# Side-chain replacements in a nanobody against a STAS domain protein

The target is a STAS domain-containing protein from Nocardiaceae, and the sequence used may be a single domain of it. The site is a largely helical surface with adjoining loops, mixing hydrophobic, polar and charged side chains.

Target sequence: MTVTPHNLDDEGTTRSKAMAESTVAVAATGAIFTSVSAGTDAVLVRVHGDIDMRSAPILRDYICGRVSVGVRLVLDLTNVGFFGIAGLTVFTALDETVESAGTTWCLVEGHAVHRLLEATSVVPSVRRFTTVDSAL

Starting nanobody: QVQLVESGGGLVQPGGRLRLSCAASGFWNRILFLQWYRQSPGTERELVAAILRAADIADYGDSVKGRFTISRDNAKTTVYLEMNSLKPEDTATYYCSAGTGTRQYWGRGTQVTVSS

A model of the two together, with the target as the first chain:
Amino acid sequence: MTVTPHNLDDEGTTRSKAMAESTVAVAATGAIFTSVSAGTDAVLVRVHGDIDMRSAPILRDYICGRVSVGVRLVLDLTNVGFFGIAGLTVFTALDETVESAGTTWCLVEGHAVHRLLEATSVVPSVRRFTTVDSAL
Amino acid sequence: QVQLVESGGGLVQPGGRLRLSCAASGFWNRILFLQWYRQSPGTERELVAAILRAADIADYGDSVKGRFTISRDNAKTTVYLEMNSLKPEDTATYYCSAGTGTRQYWGRGTQVTVSS
């Protein structure tokens, strides 16, 4: 019985089974990104860790790669411990990408994201939720 | 709707200084944040500095922190990158970027070469 860990040497990557995740996680500077289909009409992208100057561009590229025609994207940032101004590029890139794909996205914000948005008075263009269940 | 033009790049010796400028035309007040990226051939684009348009809240990549300073002048609709203590590793094309909340705009880049 063997477990084949991915990216356990220096960058953490977790791998979900069967029903939970359909793609390999990406790690950068203490952040892990995963995605899973939510029914036939949504993809749930989850982030654990910190979104800073290093991880934000990587997250931007990861989540834009998860945008598909006919599938809305739910970005779950509830497990983000730090969200800096670098993370704003993620919201902008998602807005651009979903418009091109003819779909939508929404944000499930956690404490760190909420704090940044309040401190900066930035208002994202999409609906914001506090729980994944309410966004699905 | 927003056009960005970088200037100020060039050849400089290690330890030297440069100031990059990025003049924005279009709807400045719709810009939420401004960023400087850099890219060397064969590498991925790296975010090196970011600042909010409406507040003095800025952040820097670890490799440039303490050496580079991002700022902007709202009257001139211009963002700057002051680069001090330049190293050969800073050699790259530097790109200005601006996000409006629904779009991200990019300049064409300016070359910075740090070599003796």

Every structure here is predicted, and every outcome reflects a computed assessment of the interface, not a measurement. Residues are numbered sequentially along each chain, not by an antibody scheme.

In the starting model, the binder's CDR2 lies over target M53, I85 and T120, CDR1 meets L88, T89 and T92, and CDR3 reaches T89, E96 and E99. From the binder's framework, L47 rests on target M53 and P57, Y37 hydrogen-bonds to R60, and D62 forms a salt bridge with R54. This design is the first running best, and each candidate is built from the running best and compared with it.

## 1. Positions 52 and 59

Two CDR2 replacements come together: L to R at position 52 and D to N at position 59. Binder L52 sits against target I85 and T120, and D59 against target M53. Predicted binding is sharply reduced, and both are dropped. The candidate has no reliable placement. A charge beside hydrophobic I85 may be costly, but the two effects cannot be separated.

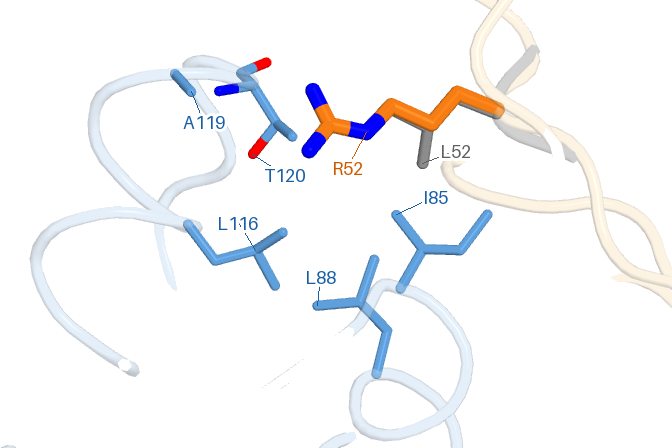
L to R at 52, overlaid on the earlier pose near target I85, L88 and T120, with the old side chain gray, the new one orange and target residues blue. Each close-up shows one of several predicted models, with close polar atoms joined by dashes; the discussion ignores those that don't recur across predictions.

## 2. Position 99

The replacement is G to H at position 99 in CDR3, where the glycine just grazes target T92. The candidate scores far below the running best, so glycine stays. No dependable complex emerges. Despite its slight contact, glycine may provide clearance or a backbone shape that histidine cannot.

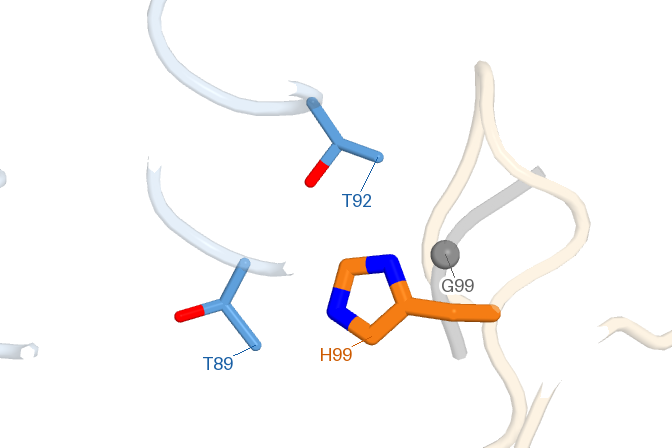
G to H at 99, beside target T89 and T92.

## 3. Position 99

The same glycine, lightly touching target T92, now goes from G to Y at position 99. The calculation strongly disfavors this, and it is discarded. The binding geometry is again uncertain. Two different rings giving the same result suggests that there is little room here.

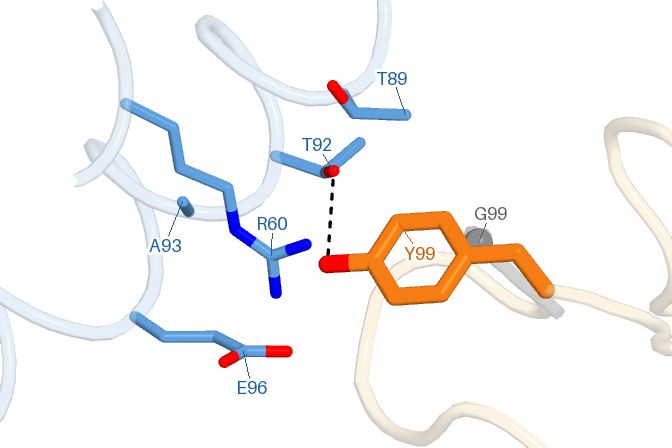
G to Y at 99, with target R60, T89, T92, A93 and E96.

## 4. Positions 51 and 99

This candidate pairs I to Y at position 51 in CDR2 with G to R at position 99. The old residues only brush target I85 and T92, respectively. It scores far lower and is set aside, with no trustworthy contacts to read. Losing glycine could be sufficient, given candidates 2 and 3, so the effect of Y51 is unknown.

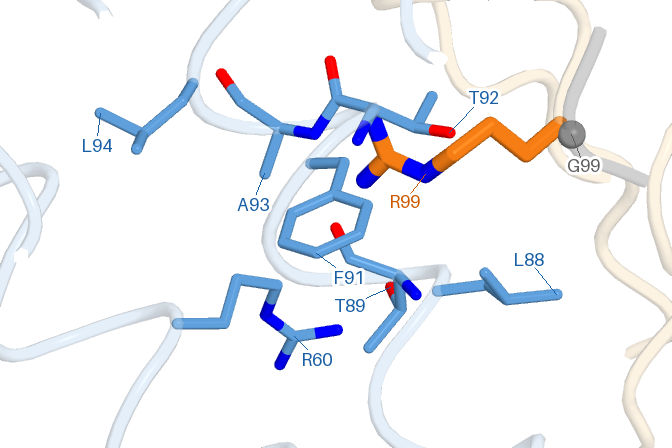
G to R at 99, overlaid on the earlier pose near target R60, T89, T92 and A93.

## 5. Position 104

In CDR3, Q to E at position 104 alters a side chain that hydrogen-bonds to target T89. Predicted binding is improved, and E104 enters the running best.

The glutamate keeps that bond, forms a salt bridge with target R60, lies against T92 and A93, and makes a backbone hydrogen bond with E96. Elsewhere, binder L32 meets target V122 and binder T102 meets target D95. The gain plausibly comes from closer seating against the helix, perhaps helped by the charge pair.

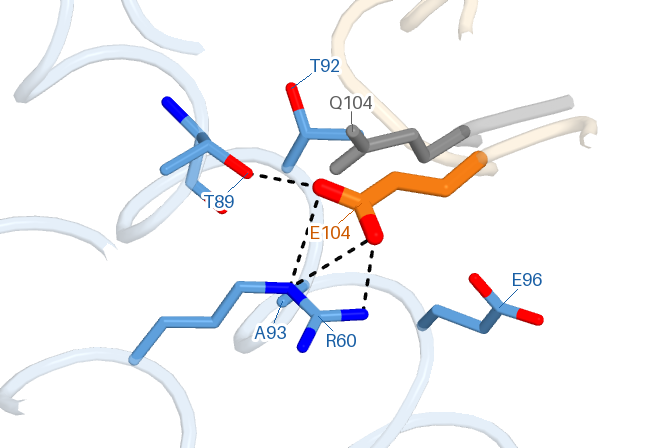
Q to E at 104, among target R60, T89, T92, A93 and E96.

## 6. Position 100

Next is T to G at position 100, a CDR3 residue in marginal contact with target T92. The candidate scores above the running best and takes its place. Glycine's own contact is equally marginal, but hydrogen bonds appear from binder T102 to target E99 and from binder E104 to target T92. Removing a branched side chain may let the loop settle its neighbors better.

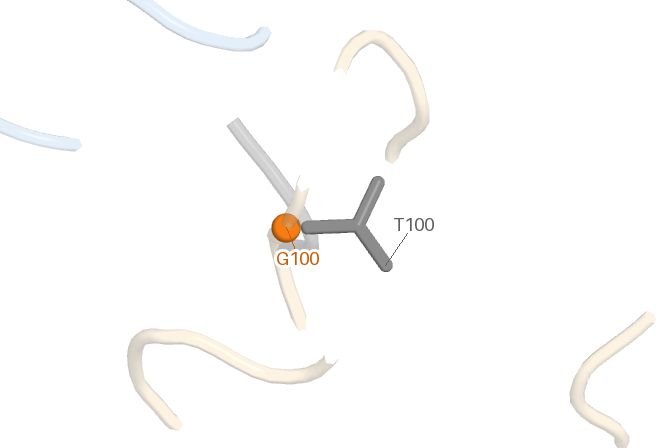
T to G at 100, with no target residue near enough to draw.

## 7. Positions 35 and 103

The replacements are Q to S at position 35 in CDR1 and R to Y at position 103 in CDR3. Binder Q35 skims target A86 and T89, while R103 leans on target E96. The pair is heavily disfavored by the calculation, and neither is kept. No convincing complex is modelled. Shortening residue 35 or putting a neutral ring beside acidic E96 could each be responsible.

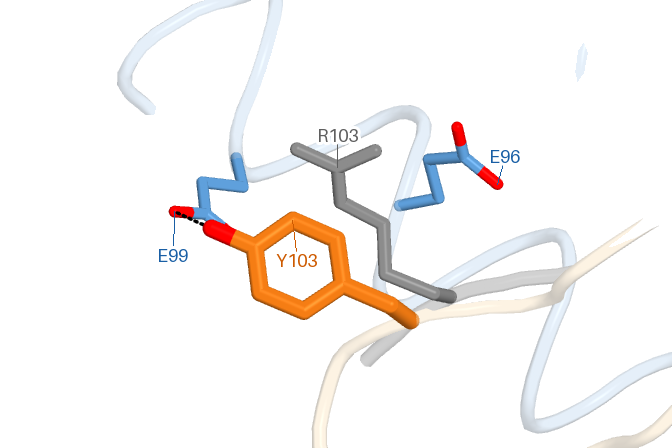
R to Y at 103, near target E96 and E99.

## 8. Positions 51 and 59

Here I to D at position 51 accompanies D to V at position 59. Binder I51 has slight contact with target I85, and D59 now rests on both M53 and I85. Predicted binding falls steeply, leaving the running best as it is. The placement is unresolved. Residue 51 usually faces a nanobody's core, where a charge could unsettle CDR2, though the valine may also contribute.

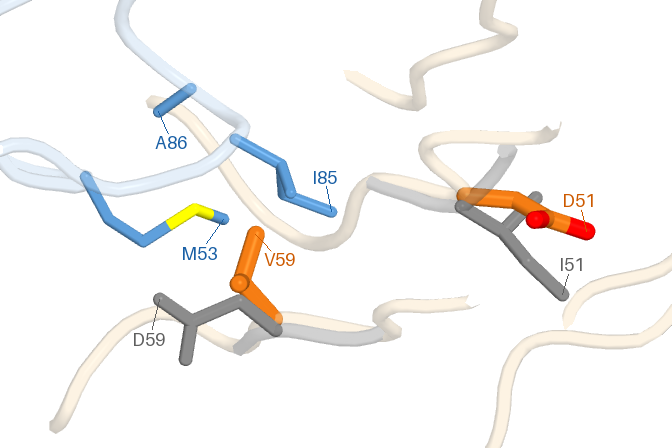
D to V at 59 and I to D at 51, overlaid on the earlier pose by target M53, I85 and A86.

## 9. Position 103

R to G at position 103 removes the side chain lying along target E96. Predicted binding is essentially unchanged, and arginine is retained. The glycine only grazes target T92 and E96. Binder T102 loses its contacts with target D95 and E99, and E104 its hydrogen bond to T92. These interactions appear dispensable, unless added loop freedom offsets their loss.

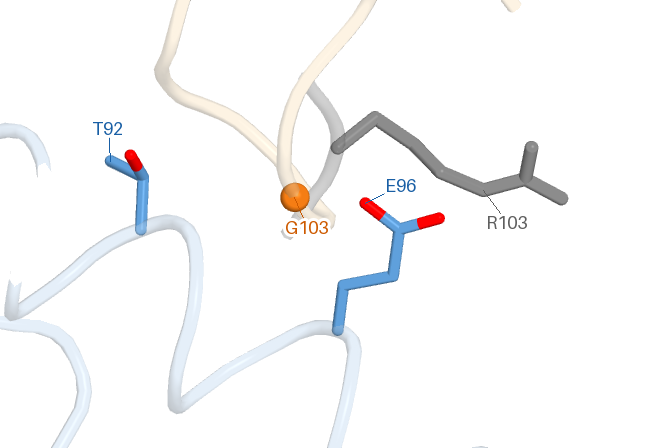
R to G at 103, with target T92 and E96.

## 10. Positions 33 and 59

This candidate carries F to L at position 33 in CDR1 and D to K at position 59. Binder F33 covers target L88, T89 and T92, and D59 contacts target M53 and I85. It scores far below the running best and is dropped. Without a credible pose, lost ring packing and the charge reversal both remain possible causes.

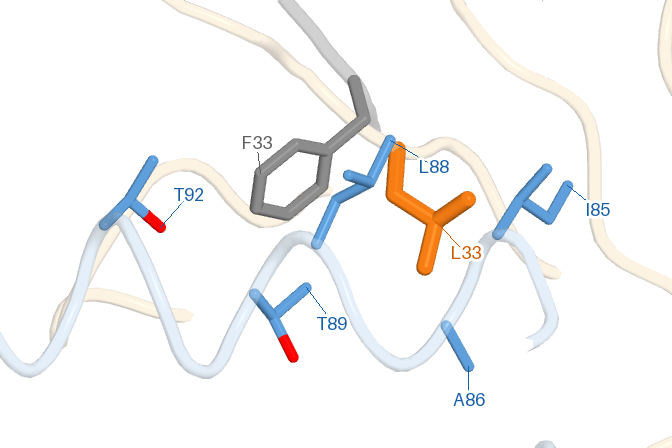
F to L at 33, facing target I85, L88, T89 and T92.

## 11. Position 35

Q to D at position 35 changes a residue that lightly touches target A86 and T89. Predicted binding is greatly reduced, so glutamine stays. The model cannot place this candidate with confidence, and the sparse original contacts do not explain the loss. A shorter, charged side chain may be poorly accommodated between the two proteins.

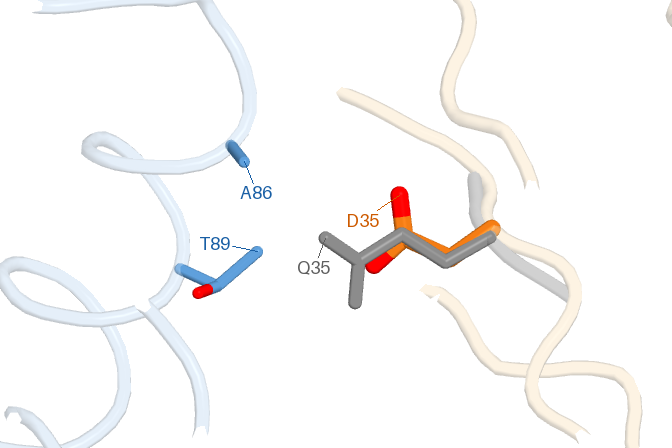
Q to D at 35, near target A86 and T89.

## 12. Positions 32 and 33

Adjacent CDR1 residues change: L to I at position 32 and F to K at position 33. Binder L32 contacts target L88 and V122, while F33 spans L88, T89 and T92. The calculation strongly disfavors the pair, which is not carried forward. No reliable geometry results. Trading an aromatic ring for a charge seems the likelier cause, although this candidate does not isolate it.

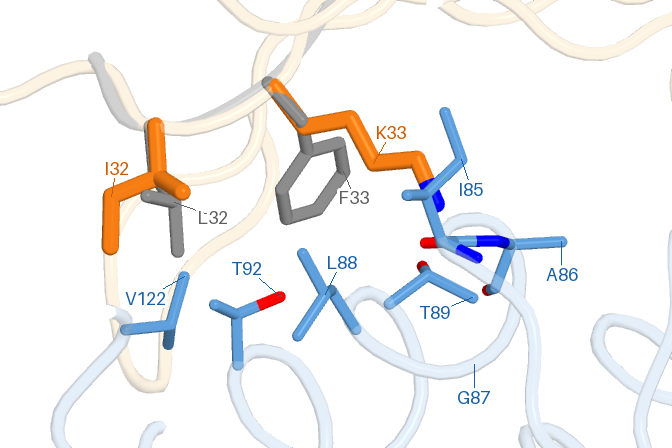
F to K at 33 and L to I at 32, overlaid on the earlier pose near target L88, T89, T92 and V122.

## 13. Position 101

In CDR3, G to R at position 101 adds a long side chain where glycine brushes target T92 and D95. The candidate scores far above the running best and replaces it.

R101 reaches S125 in a target loop, and binder G100 gains a backbone hydrogen bond to target T92. Meanwhile, binder L32 leaves target L88 and V122, and T102 loses its bond to target E99. The longer reach and backbone anchoring probably outweigh those losses. No salt bridge is modelled for the new arginine.

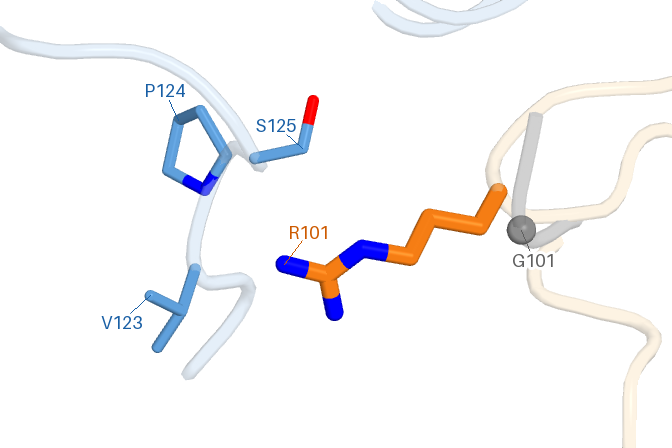
G to R at 101, alongside target V123, P124 and S125.

## 14. Position 59

D to Y at position 59 is made alone, at the aspartate resting on target M53 and I85. Predicted binding drops sharply, and aspartate remains. The candidate has no well-defined pose. Hydrophobic neighbors might seem to suit a ring, but the space may be too tight, or aspartate may help shape CDR2.

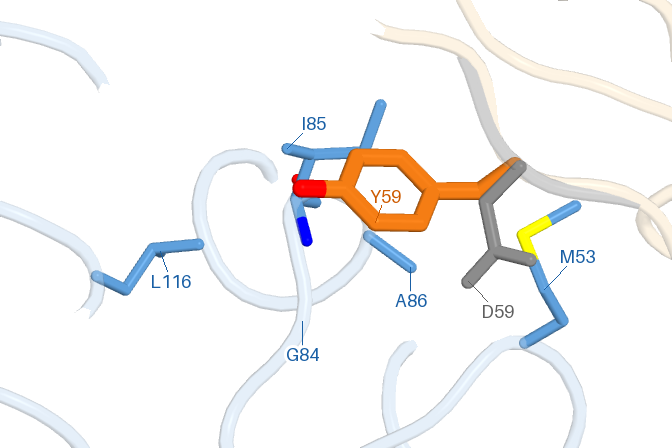
D to Y at 59, overlaid on the earlier pose near target M53, G84 and I85.

## 15. Position 33

F to V at position 33 puts a small branched side chain in place of the ring over target L88, T89 and T92. This scores below the running best, and phenylalanine is kept. Valine makes only glancing contact with target I85 and T89. Binder D59 also loses target I85, and E104 its hydrogen bond to T89. Hydrophobic character alone seems insufficient without the ring's breadth.

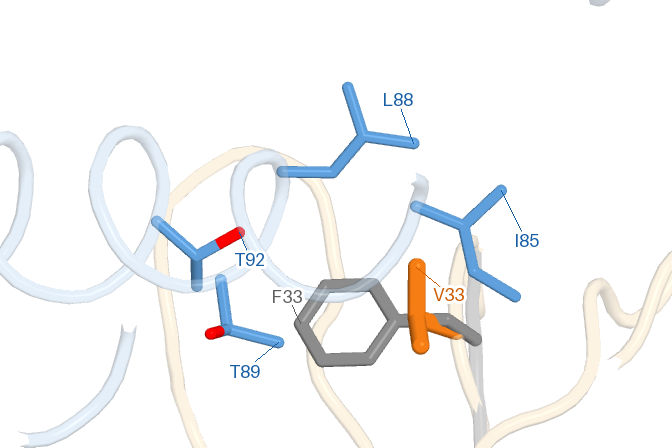
F to V at 33, with target I85, L88, T89 and T92.

## 16. Positions 59 and 99

D to E at position 59 is combined with G to Y at position 99. The aspartate lies against target M53 and I85, and the glycine skims target T92. Predicted binding is much reduced, and both are discarded. No dependable complex is found. Y99 alone had this effect in candidate 3, so little can be inferred about glutamate.

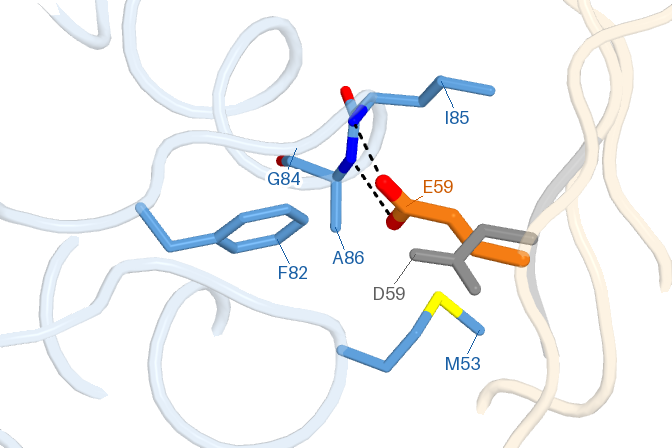
D to E at 59, near target M53, F82 and I85.

## 17. Positions 32 and 104

The replacements are L to I at position 32 and E to L at position 104. Binder L32 currently has no consistent target contact. E104 has a salt bridge to target R60, a hydrogen bond to T89, packing with T92 and a backbone hydrogen bond with E96. The calculation favors the candidate, and both replacements join the running best.

I32 contacts target V122. L104 gives up the polar interactions and sits against target T92 and A93, while binder Y37 regains its hydrogen bond to R60. Both favored replacements at 104 bring packing on T92 and A93, which suggests that this matters more than charge. The gain here cannot be assigned to either position alone.

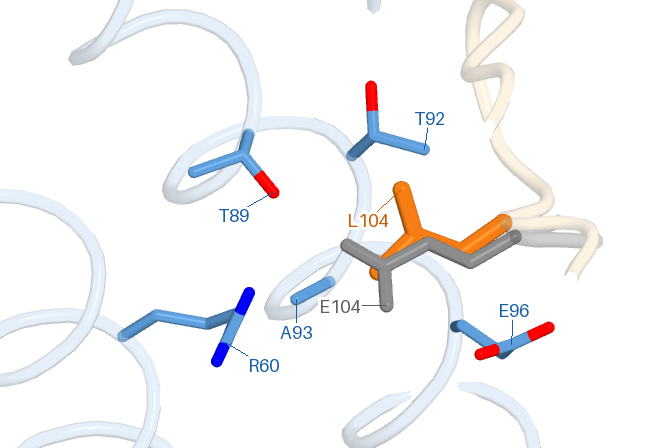
E to L at 104, among target R60, T89, T92, A93 and E96.

## 18. Position 30

R to S at position 30 shortens a CDR1 residue with no persistent target contact. The candidate scores about level with the running best, so arginine stays. Serine does not engage the target either, consistent with a position outside the interface.

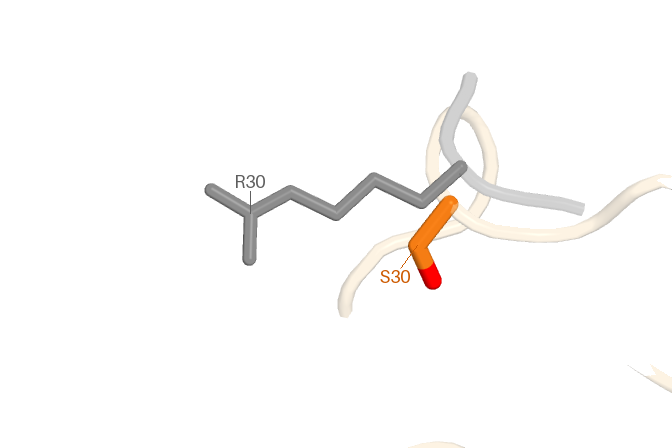
R to S at 30, with no target residue within drawing range.

## The overall best and what the predictions favor

Candidate 17 is the overall best, with a confidently modelled interface and predicted binding far above the start. It carries L to I at position 32, T to G at position 100, G to R at position 101 and, by way of glutamate, Q to L at position 104.

Final nanobody: QVQLVESGGGLVQPGGRLRLSCAASGFWNRIIFLQWYRQSPGTERELVAAILRAADIADYGDSVKGRFTISRDNAKTTVYLEMNSLKPEDTATYYCSAGGRTRLYWGRGTQVTVSS

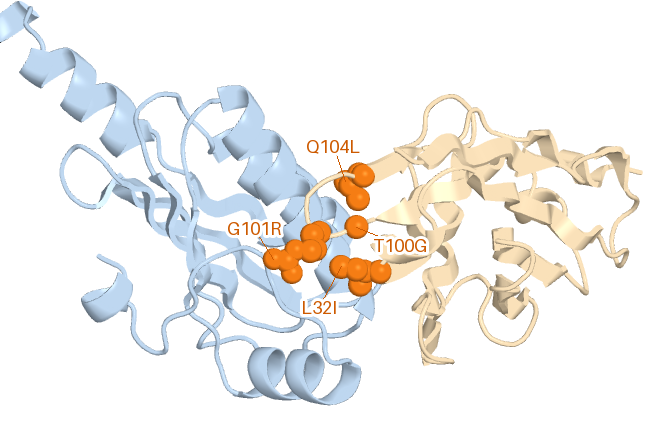
The whole final complex, with the target pale blue, the binder pale orange and side chains that differ from the start as orange spheres.

The predictions favor a broad aromatic side chain at binder position 33, over target L88, T89 and T92. Beside it, hydrophobic L47, A50, L52 and I57 cover the target patch around M53 and I85, joined by the short D59. Framework Y37 and D62 supply polar partners for target R60 and R54. Of these positions, only 33 and 59 are tested singly, so the others' roles rest mainly on modelled contacts.

In CDR3, the calculation favors glycine at 99 and 100, a long arginine at 101 reaching target S125, and a side chain at 104 that packs against target T92 and A93. Leucine serves there when paired with I32, which meets target V122. Binder positions 30 and 103 tolerate smaller residues with little predicted change.

The predictions argue against bulky side chains at 99, tyrosine at 59, aspartate at 35 and shrinking F33. New charges at 33, 51 and 52 are also suspect, though each appears only alongside another replacement. Light contact does not make a position free to change: G99 and Q35 hardly meet the target, yet every candidate that replaces either is strongly disfavored.